Designing a minibinder for a hemerythrin domain-containing protein

The target is a hemerythrin domain-containing protein from Raineyella, possibly a single domain of it.

Target sequence: MVERTIVPILEAEHQLIDEDIERFASGSISVEEFRRSMDLLRRHIYVEEAMMFPQLREAGLMMPIMVMEREHGEIWGLLDALDAEIADDSASTDVSKNLEALTTLLASHNAKEEPIVYPVTTTALSDFDAQVVKDFLASGTMPYGWTCAKAT

Starting binder sequence: DLERLEREERYLERRLDSIPRSAKNDYRFVKDFYLKAVAAAGGSGEEKALLERQFLTFKFLFKFGNPRSKRRLTRELREVRREIRRARRQ

Here is the predicted structure of the unmutated complex.
């Protein structure tokens, strides 16, 4: 029996990302540390859209997944804006606004995703698929140039 | 240690406060899709019934699925606050 442990791993990534956004906003971590955490967020979205959402749609969650994908697109846009703004001294007010927007969006997104979407993975993913996801979360690298479905 | 607990408290409070935040926007977005999809199905009763089940499932999960999340988050927040009180007494 393959252990079904992907949900705790995904939720731990949510918590780490939330904490690093707060630490960056307070000046407690470097730009480089923040960029690594945001790269983790992009990979997190990739795992969900490429390796989980197709099975969740087949399991009857088509409309919840539509909401998740729309919000992923909004998150992706904020990440792109932050990437462009962090190296620009004159954009410090824009960075603060976008960090706040990202925090607010992630809190709402995660508060829906964790109780509604993640529990379905235990029945919607085969043991094989769950193991593939688990292995990817441990050491996988997102394909170069991939963007989420609703990125603009 | 106390700083970590206080960060965790803020994260749990934000999540708990966020549960109703986007509900109206989510509903409007999905309802608009649902109505357009039903119109596009034409006279296919089977396709319309499937869409209706999907929409009812969405409404149930997004309106009523959150009580489980609220209970879990409330329990976790209470536990963290208890730990904060313990840490402050040291």
């Amino acid at each position: 029996m393959v252990e079904r442990t992907i949900v705790p791993i995904l939720e731990a990534e949510h918590q780490l990302i939330d904490e690093d956004i707060e630490r960056f906003a307070s000046g407690s971590i470097s730009v480089e540390e923040f960029r690594r955490s945001m790269d983790l967020l992009r990979r997190h979205i990739y795992v969900e859209e490429a390796m989980m959402f197709p099975q969740l749609r087949e399991a009857g969650l088509m409309m919840p997944i539509m909401v998740m994908e729309r919000e992923h697109g909004e998150i992706w846009g904020l990440l792109d804006a932050l990437d462009a703004e962090i190296a620009d001294d004159s954009a410090s007010t824009d960075v603060s606004k976008n960090l706040e927007a990202l925090t607010t969006l992630l809190a709402s997104h995660n508060a829906k995703e964790e109780p509604i979407v993640y529990p379905v993975t235990t029945t919607a993913l085969s043991d094989f698929d769950a193991q593939v996801v688990k292995d990817f979360l441990a050491s996988g690298t997102m394909p170069y140039g991939w963007t989420c479905a609703k990125a603009t | 240690d106390l700083e970590r607990l206080e960060r965790e408290e803020r994260y749990l409070e934000r999540r708990l406060d966020s549960i109703p935040r986007s509900a109206k926007n989510d509903y409007r977005f999905v309802k608009d899709f649902y109505l357009k999809a039903v119109a596009a199905a034409g006279g296919s009763g089977e396709e319309k019934a499937l869409l209706e089940r999907q929409f009812l499932t969405f409404k149930f999960l997004f309106k009523f699925g959150n009580p489980r999340s609220k209970r879990r988050l409330t329990r976790e927040l209470r536990e963290v606050r208890r730990e904060i009180r313990r840490a402050r007494r040291q």

All structures and binding effects described here come from computed models of the complex, not from measurements.

Round 1. What happens when F58W enlarges an aromatic side chain in the binder's second helix? Prediction: The complex is greatly destabilized. Tryptophan rests against target M63 and P64, as phenylalanine did, but binder D26 loses target V67, and binder Q54 loses target G60 and M63. The larger ring probably fits poorly and disturbs the surrounding packing. The starting design remains the running best.

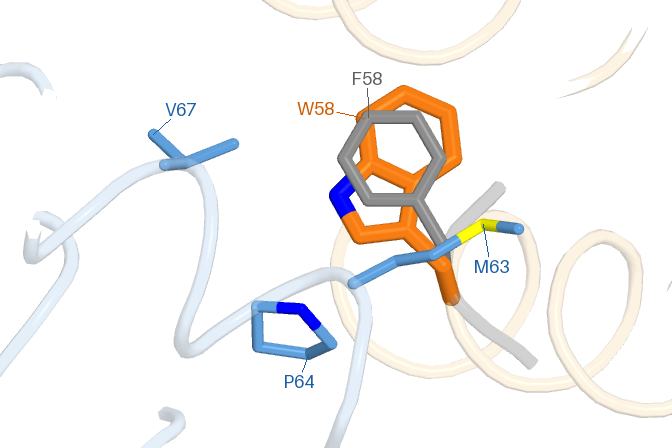
F58W beside target M63, P64 and V67, with the old side chain in gray, the new one in orange and target residues in blue. These views use one predicted model apiece and draw its polar contacts as dashes; a bond that most other predictions lack is treated as absent in the text.

Round 2. How do R15Q and F29A, both in the first helix, fare together? Prediction: This design is expected to be a much weaker binder, and both mutations are dropped. Glutamine trades a salt bridge with target E114 for a hydrogen bond and touches target A111. Alanine gives up phenylalanine's packing against target M66, V67 and R70, only grazing the last. Losing that ring is a plausible cause, but the two effects cannot be separated.

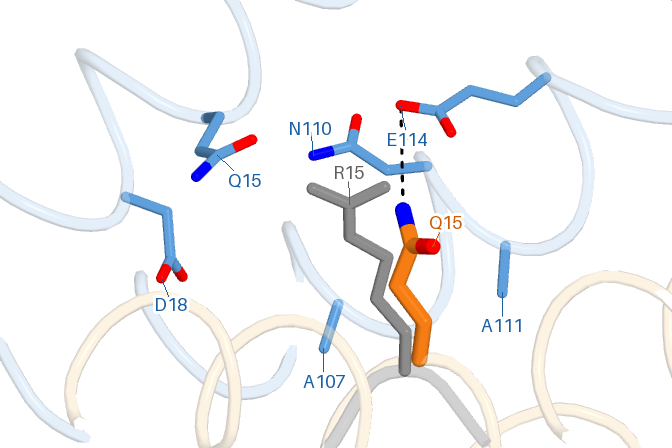
R15Q with target D18, A111 and E114.

Round 3. Does R10K, swapping positive side chains in the first helix, make a difference? Prediction: The effect is neutral. Lysine forms the same salt bridge with target E22 as arginine, suggesting that either can supply the charge. The running best keeps R10.

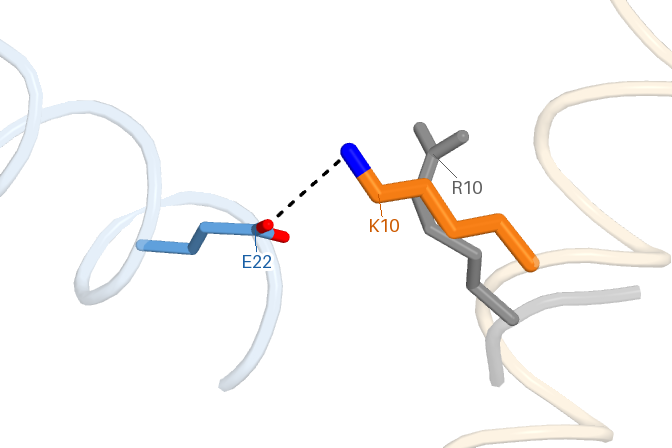
R10K near target E22, with the old binder laid onto the new pose.

Round 4. What if S18V, in the first helix, accompanies F58W? Prediction: The effect is strongly negative, and neither is kept. Valine lies against target A107 and S108, like serine, and tryptophan again meets target M63 and P64. Binder R7 and I19 gain contacts, but binder D26 once more loses target V67. Since F58W alone has a similar outcome, this says little about valine itself.

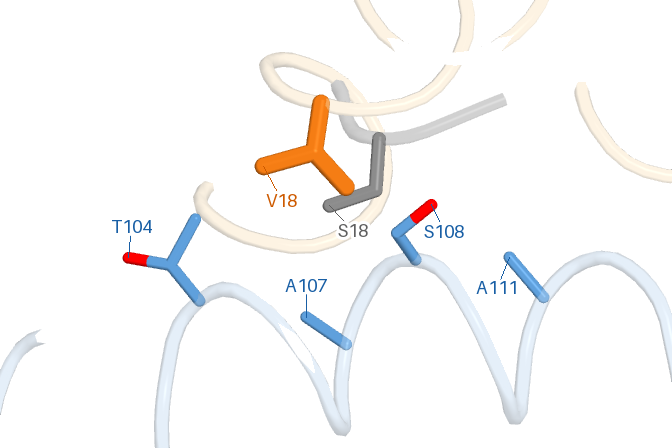
S18V with target A107, S108 and A111.

Round 5. What does R68P do in the second helix? Prediction: The stability of the complex is essentially unchanged. Arginine only brushes target P115 and P119, and proline makes no lasting contact. Proline often disrupts helices, but appears tolerated at this peripheral position. It is not carried forward.

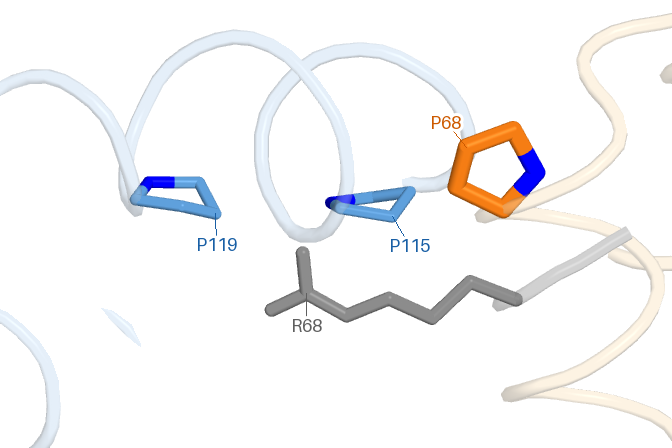
R68P near target P115 and P119.

Round 6. How does the second helix respond to N66L? Prediction: The mutation stabilizes the complex. Asparagine hardly reaches target I116, whereas leucine nestles against both I116 and K112. A nonpolar side chain probably suits the isoleucine and the lysine's hydrocarbon stem better than an amide does. Elsewhere, binder R15 gains a salt bridge to target D18, while binder R10 loses its bridge to target E22. N66L joins the running best.

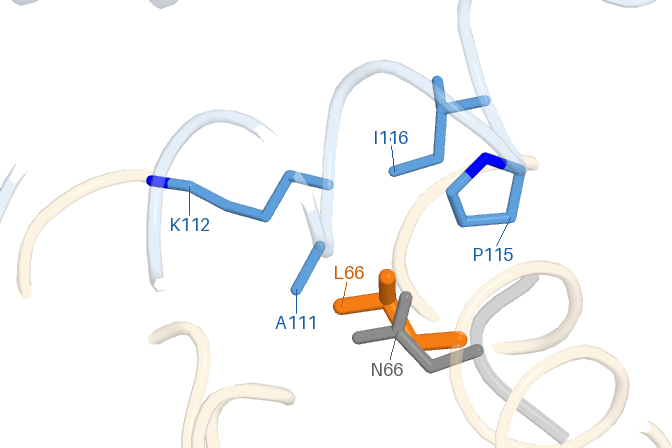
N66L with target K112, P115 and I116.

Round 7. What follows when V30E puts a negative charge in the first helix? Prediction: The effect is strongly negative. Valine sits against target M63, but with glutamate the binder cannot be placed reliably, so its new contacts are unknown. A likely explanation is the cost of burying a charge against methionine. V30 stays.

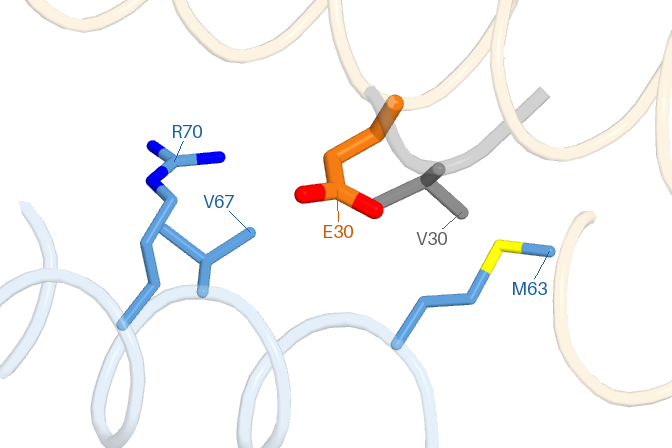
V30E with target M63, V67 and R70.

Round 8. What comes of R15M, which removes a positive charge from the first helix? Prediction: This design is expected to be a stronger binder, and it becomes the running best. Arginine forms salt bridges with target D18 and E114 and touches target N110 and A111. Methionine gives up the bridges, keeps N110 and A111, and adds target A107. Its flexible, nonpolar chain may suit this alanine-lined surface better, although several neighboring contacts also shift.

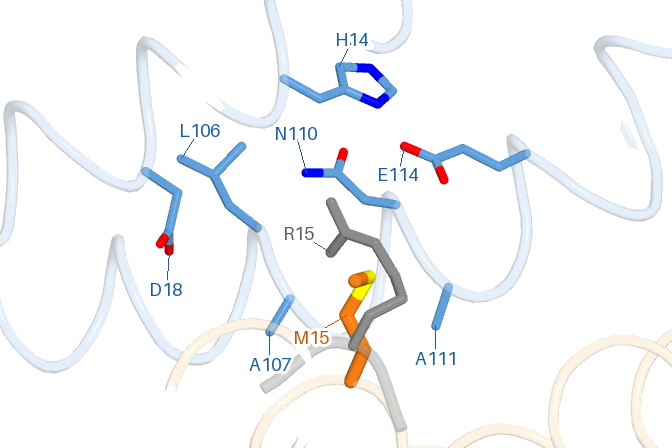
R15M with target D18, A107, N110, A111 and E114.

Round 9. And R14H, one position earlier? Prediction: The complex is destabilized. Arginine pairs with target D18 and leans on target T103, while histidine loses the salt bridge and scarcely reaches T103. Shorter and mostly uncharged, it probably cannot serve this acidic surface as well. The running best retains R14.

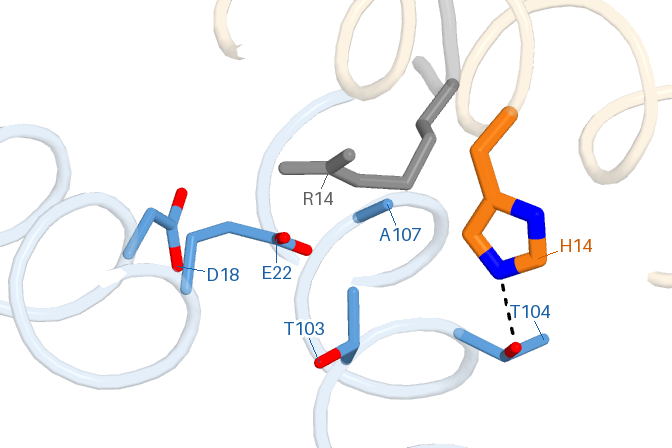
R14H with target D18, E22 and T103.

Round 10. Does R4K, near the start of the first helix, alter the picture? Prediction: Binding is expected to be about as strong as before. Arginine skims target Q15 and E19, whereas lysine forms a salt bridge with E19, and binder R14 gains one with target E22. These pairs may be too exposed to water to add much. The mutation is set aside.

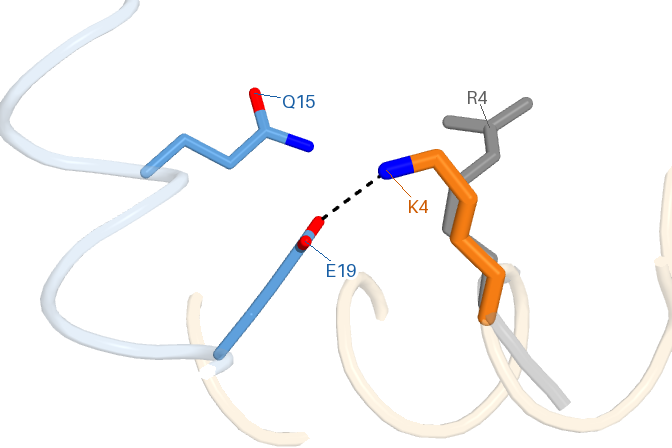
R4K near target Q15 and E19.

Round 11. What happens when E8R and M15R add two arginines to the first helix? Prediction: The effect is negative, so neither is adopted. Position 8 only grazes target Q15 with either side chain. R15 regains its salt bridge to target E114 but loses methionine's packing against target A107, N110 and A111. This agrees with round 8, though E8R may also contribute.

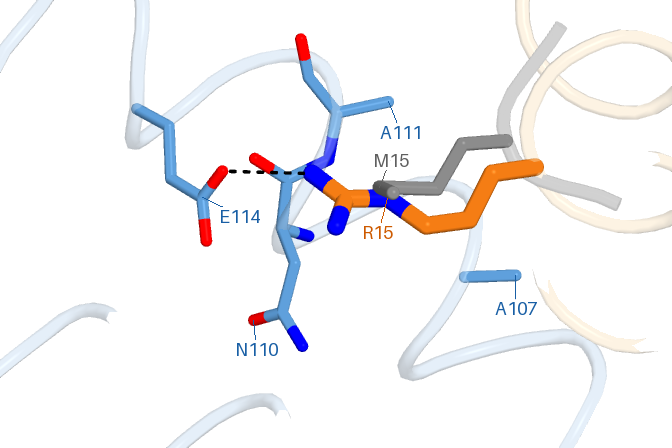
M15R with target A107, N110, A111 and E114.

Round 12. How does Q54L, a polar-to-nonpolar swap in the second helix, turn out? Prediction: It neither stabilizes nor destabilizes the complex appreciably. Leucine preserves the contacts with target G60, M62 and M63 but cannot make glutamine's hydrogen bond to the M62 backbone. Binder F33 gains a contact with target M62, and binder R68 a hydrogen bond to the backbone of target P115, which may compensate. Q54 is retained.

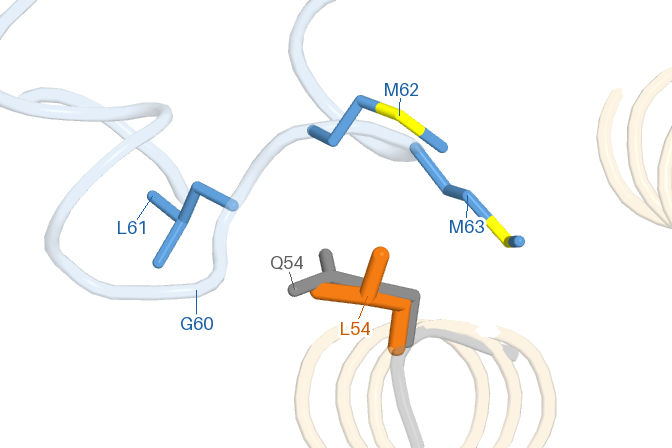
Q54L with target G60, M62 and M63.

Round 13. What about Y11R in the first helix together with F62Y in the second? Prediction: The pair stabilizes the complex and enters the running best. Like tyrosine, R11 lies along target Q15 and D18, but it exchanges a hydrogen bond to target N110 for a salt bridge with D18. Binder R14 switches its bridge from target D18 to E22. Y62 keeps target I116 and loses target P64. Better charge pairing could explain the gain, but neither mutation is tested alone.

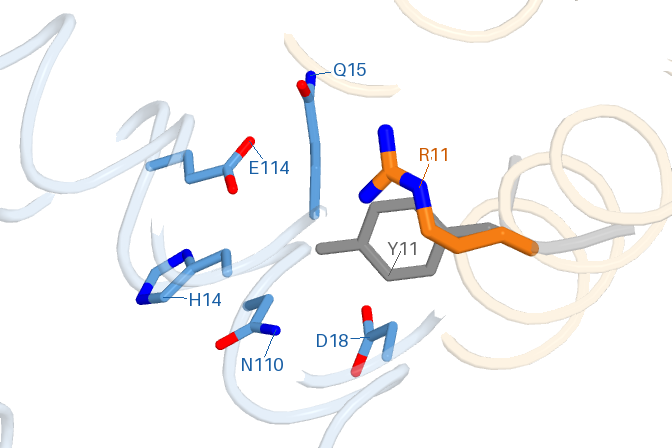
Y11R with target Q15, D18 and N110.

Round 14. Does neutralizing a first-helix charge with E8N matter? Prediction: There is little net effect, and E8 stays. Glutamate has no persistent target contact, and asparagine just brushes target Q15. Binder R11 loses its salt bridge to target D18 without evident cost, a caution against crediting that bridge alone for round 13.

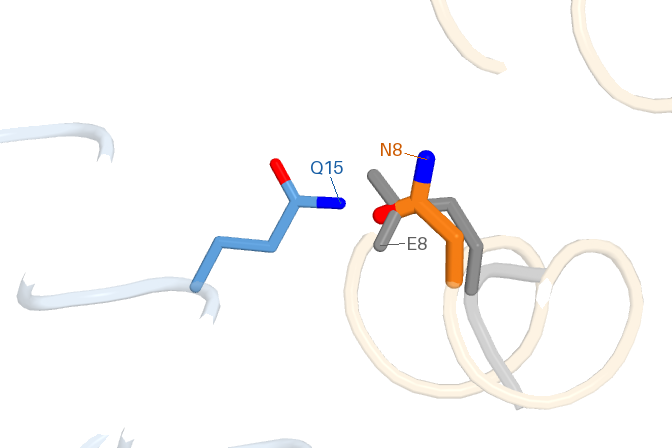
E8N near target Q15.

Round 15. What do F33Y in the first helix and L61V in the second achieve together? Prediction: The design is expected to be neither a stronger nor a weaker binder. Tyrosine covers target M63 and M66, as phenylalanine does. The smaller valine keeps target I116 but loses the target's own L61, while binder Y62 gains target K112. Most of the nonpolar packing survives, which may explain the tolerance. Neither mutation is kept.

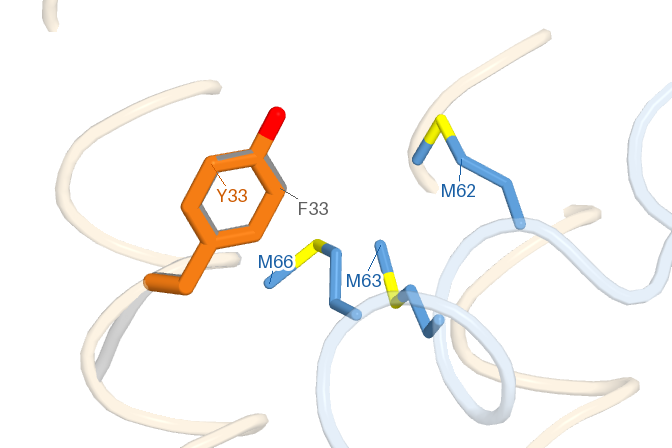
F33Y with target M62, M63 and M66.

Round 16. How does F29W, a larger ring in the first helix, compare? Prediction: The effect is negligible. Tryptophan spans target M66, V67 and R70, just as phenylalanine does. This site seems to have room for the extra bulk without rewarding it, so F29 remains.

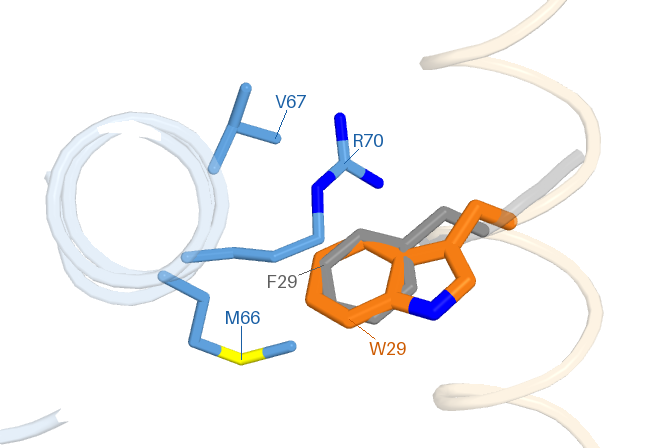
F29W with target M66, V67 and R70.

Round 17. What does R4K do now that the running best carries R11 and Y62? Prediction: The complex is again about equally stable. Lysine turns arginine's glancing contact with target E19 into a salt bridge, which once more seems to add little. R4 stays.

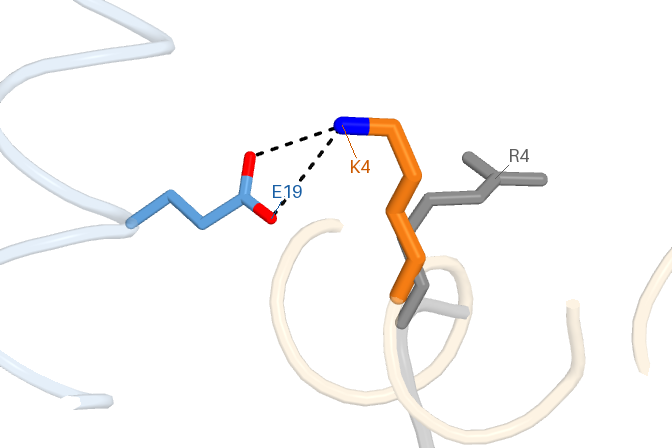
R4K near target E19.

The best design overall is that of round 13, carrying Y11R, R15M, F62Y and N66L. It is expected to be a much stronger binder than the starting design, and its interface is modelled with confidence.

Final binder sequence: DLERLEREERRLERMLDSIPRSAKNDYRFVKDFYLKAVAAAGGSGEEKALLERQFLTFKFLYKFGLPRSKRRLTRELREVRREIRRARRQ

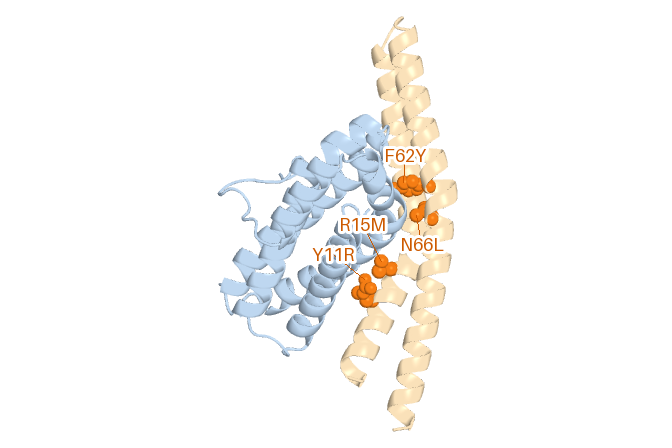
The final complex, with the target in pale blue, the binder in pale orange and the side chains that differ from the start as orange spheres.

What does this target want from a binder? The predictions favor nonpolar coverage of target M63, P64, M66 and V67, supplied by binder F29, V30, F33 and F58, with Y34 and F55 alongside. An aromatic ring appears to suit 29 and 33, valine suits 30, and phenylalanine suits 58. They also favor methionine at binder position 15, against target A107, N110 and A111, and leucine at 66, which joins binder L61 and Y62 around target I116.

Along target D18 and E22, the predictions favor long, positive side chains: arginine at binder position 14, arginine or lysine at 10, and arginine at 11, judged only together with Y62. Binder D26 pairs with target R70 and K112, and binder R72 with target E11 and E114, though neither is varied here.

The predictions argue against glutamate at binder position 30, tryptophan at 58, histidine at 14, and the combination of R15Q with F29A. The substitutions tried alone at 4, 8, 54 and 68 change little, and an added salt bridge does not by itself promise stronger predicted binding.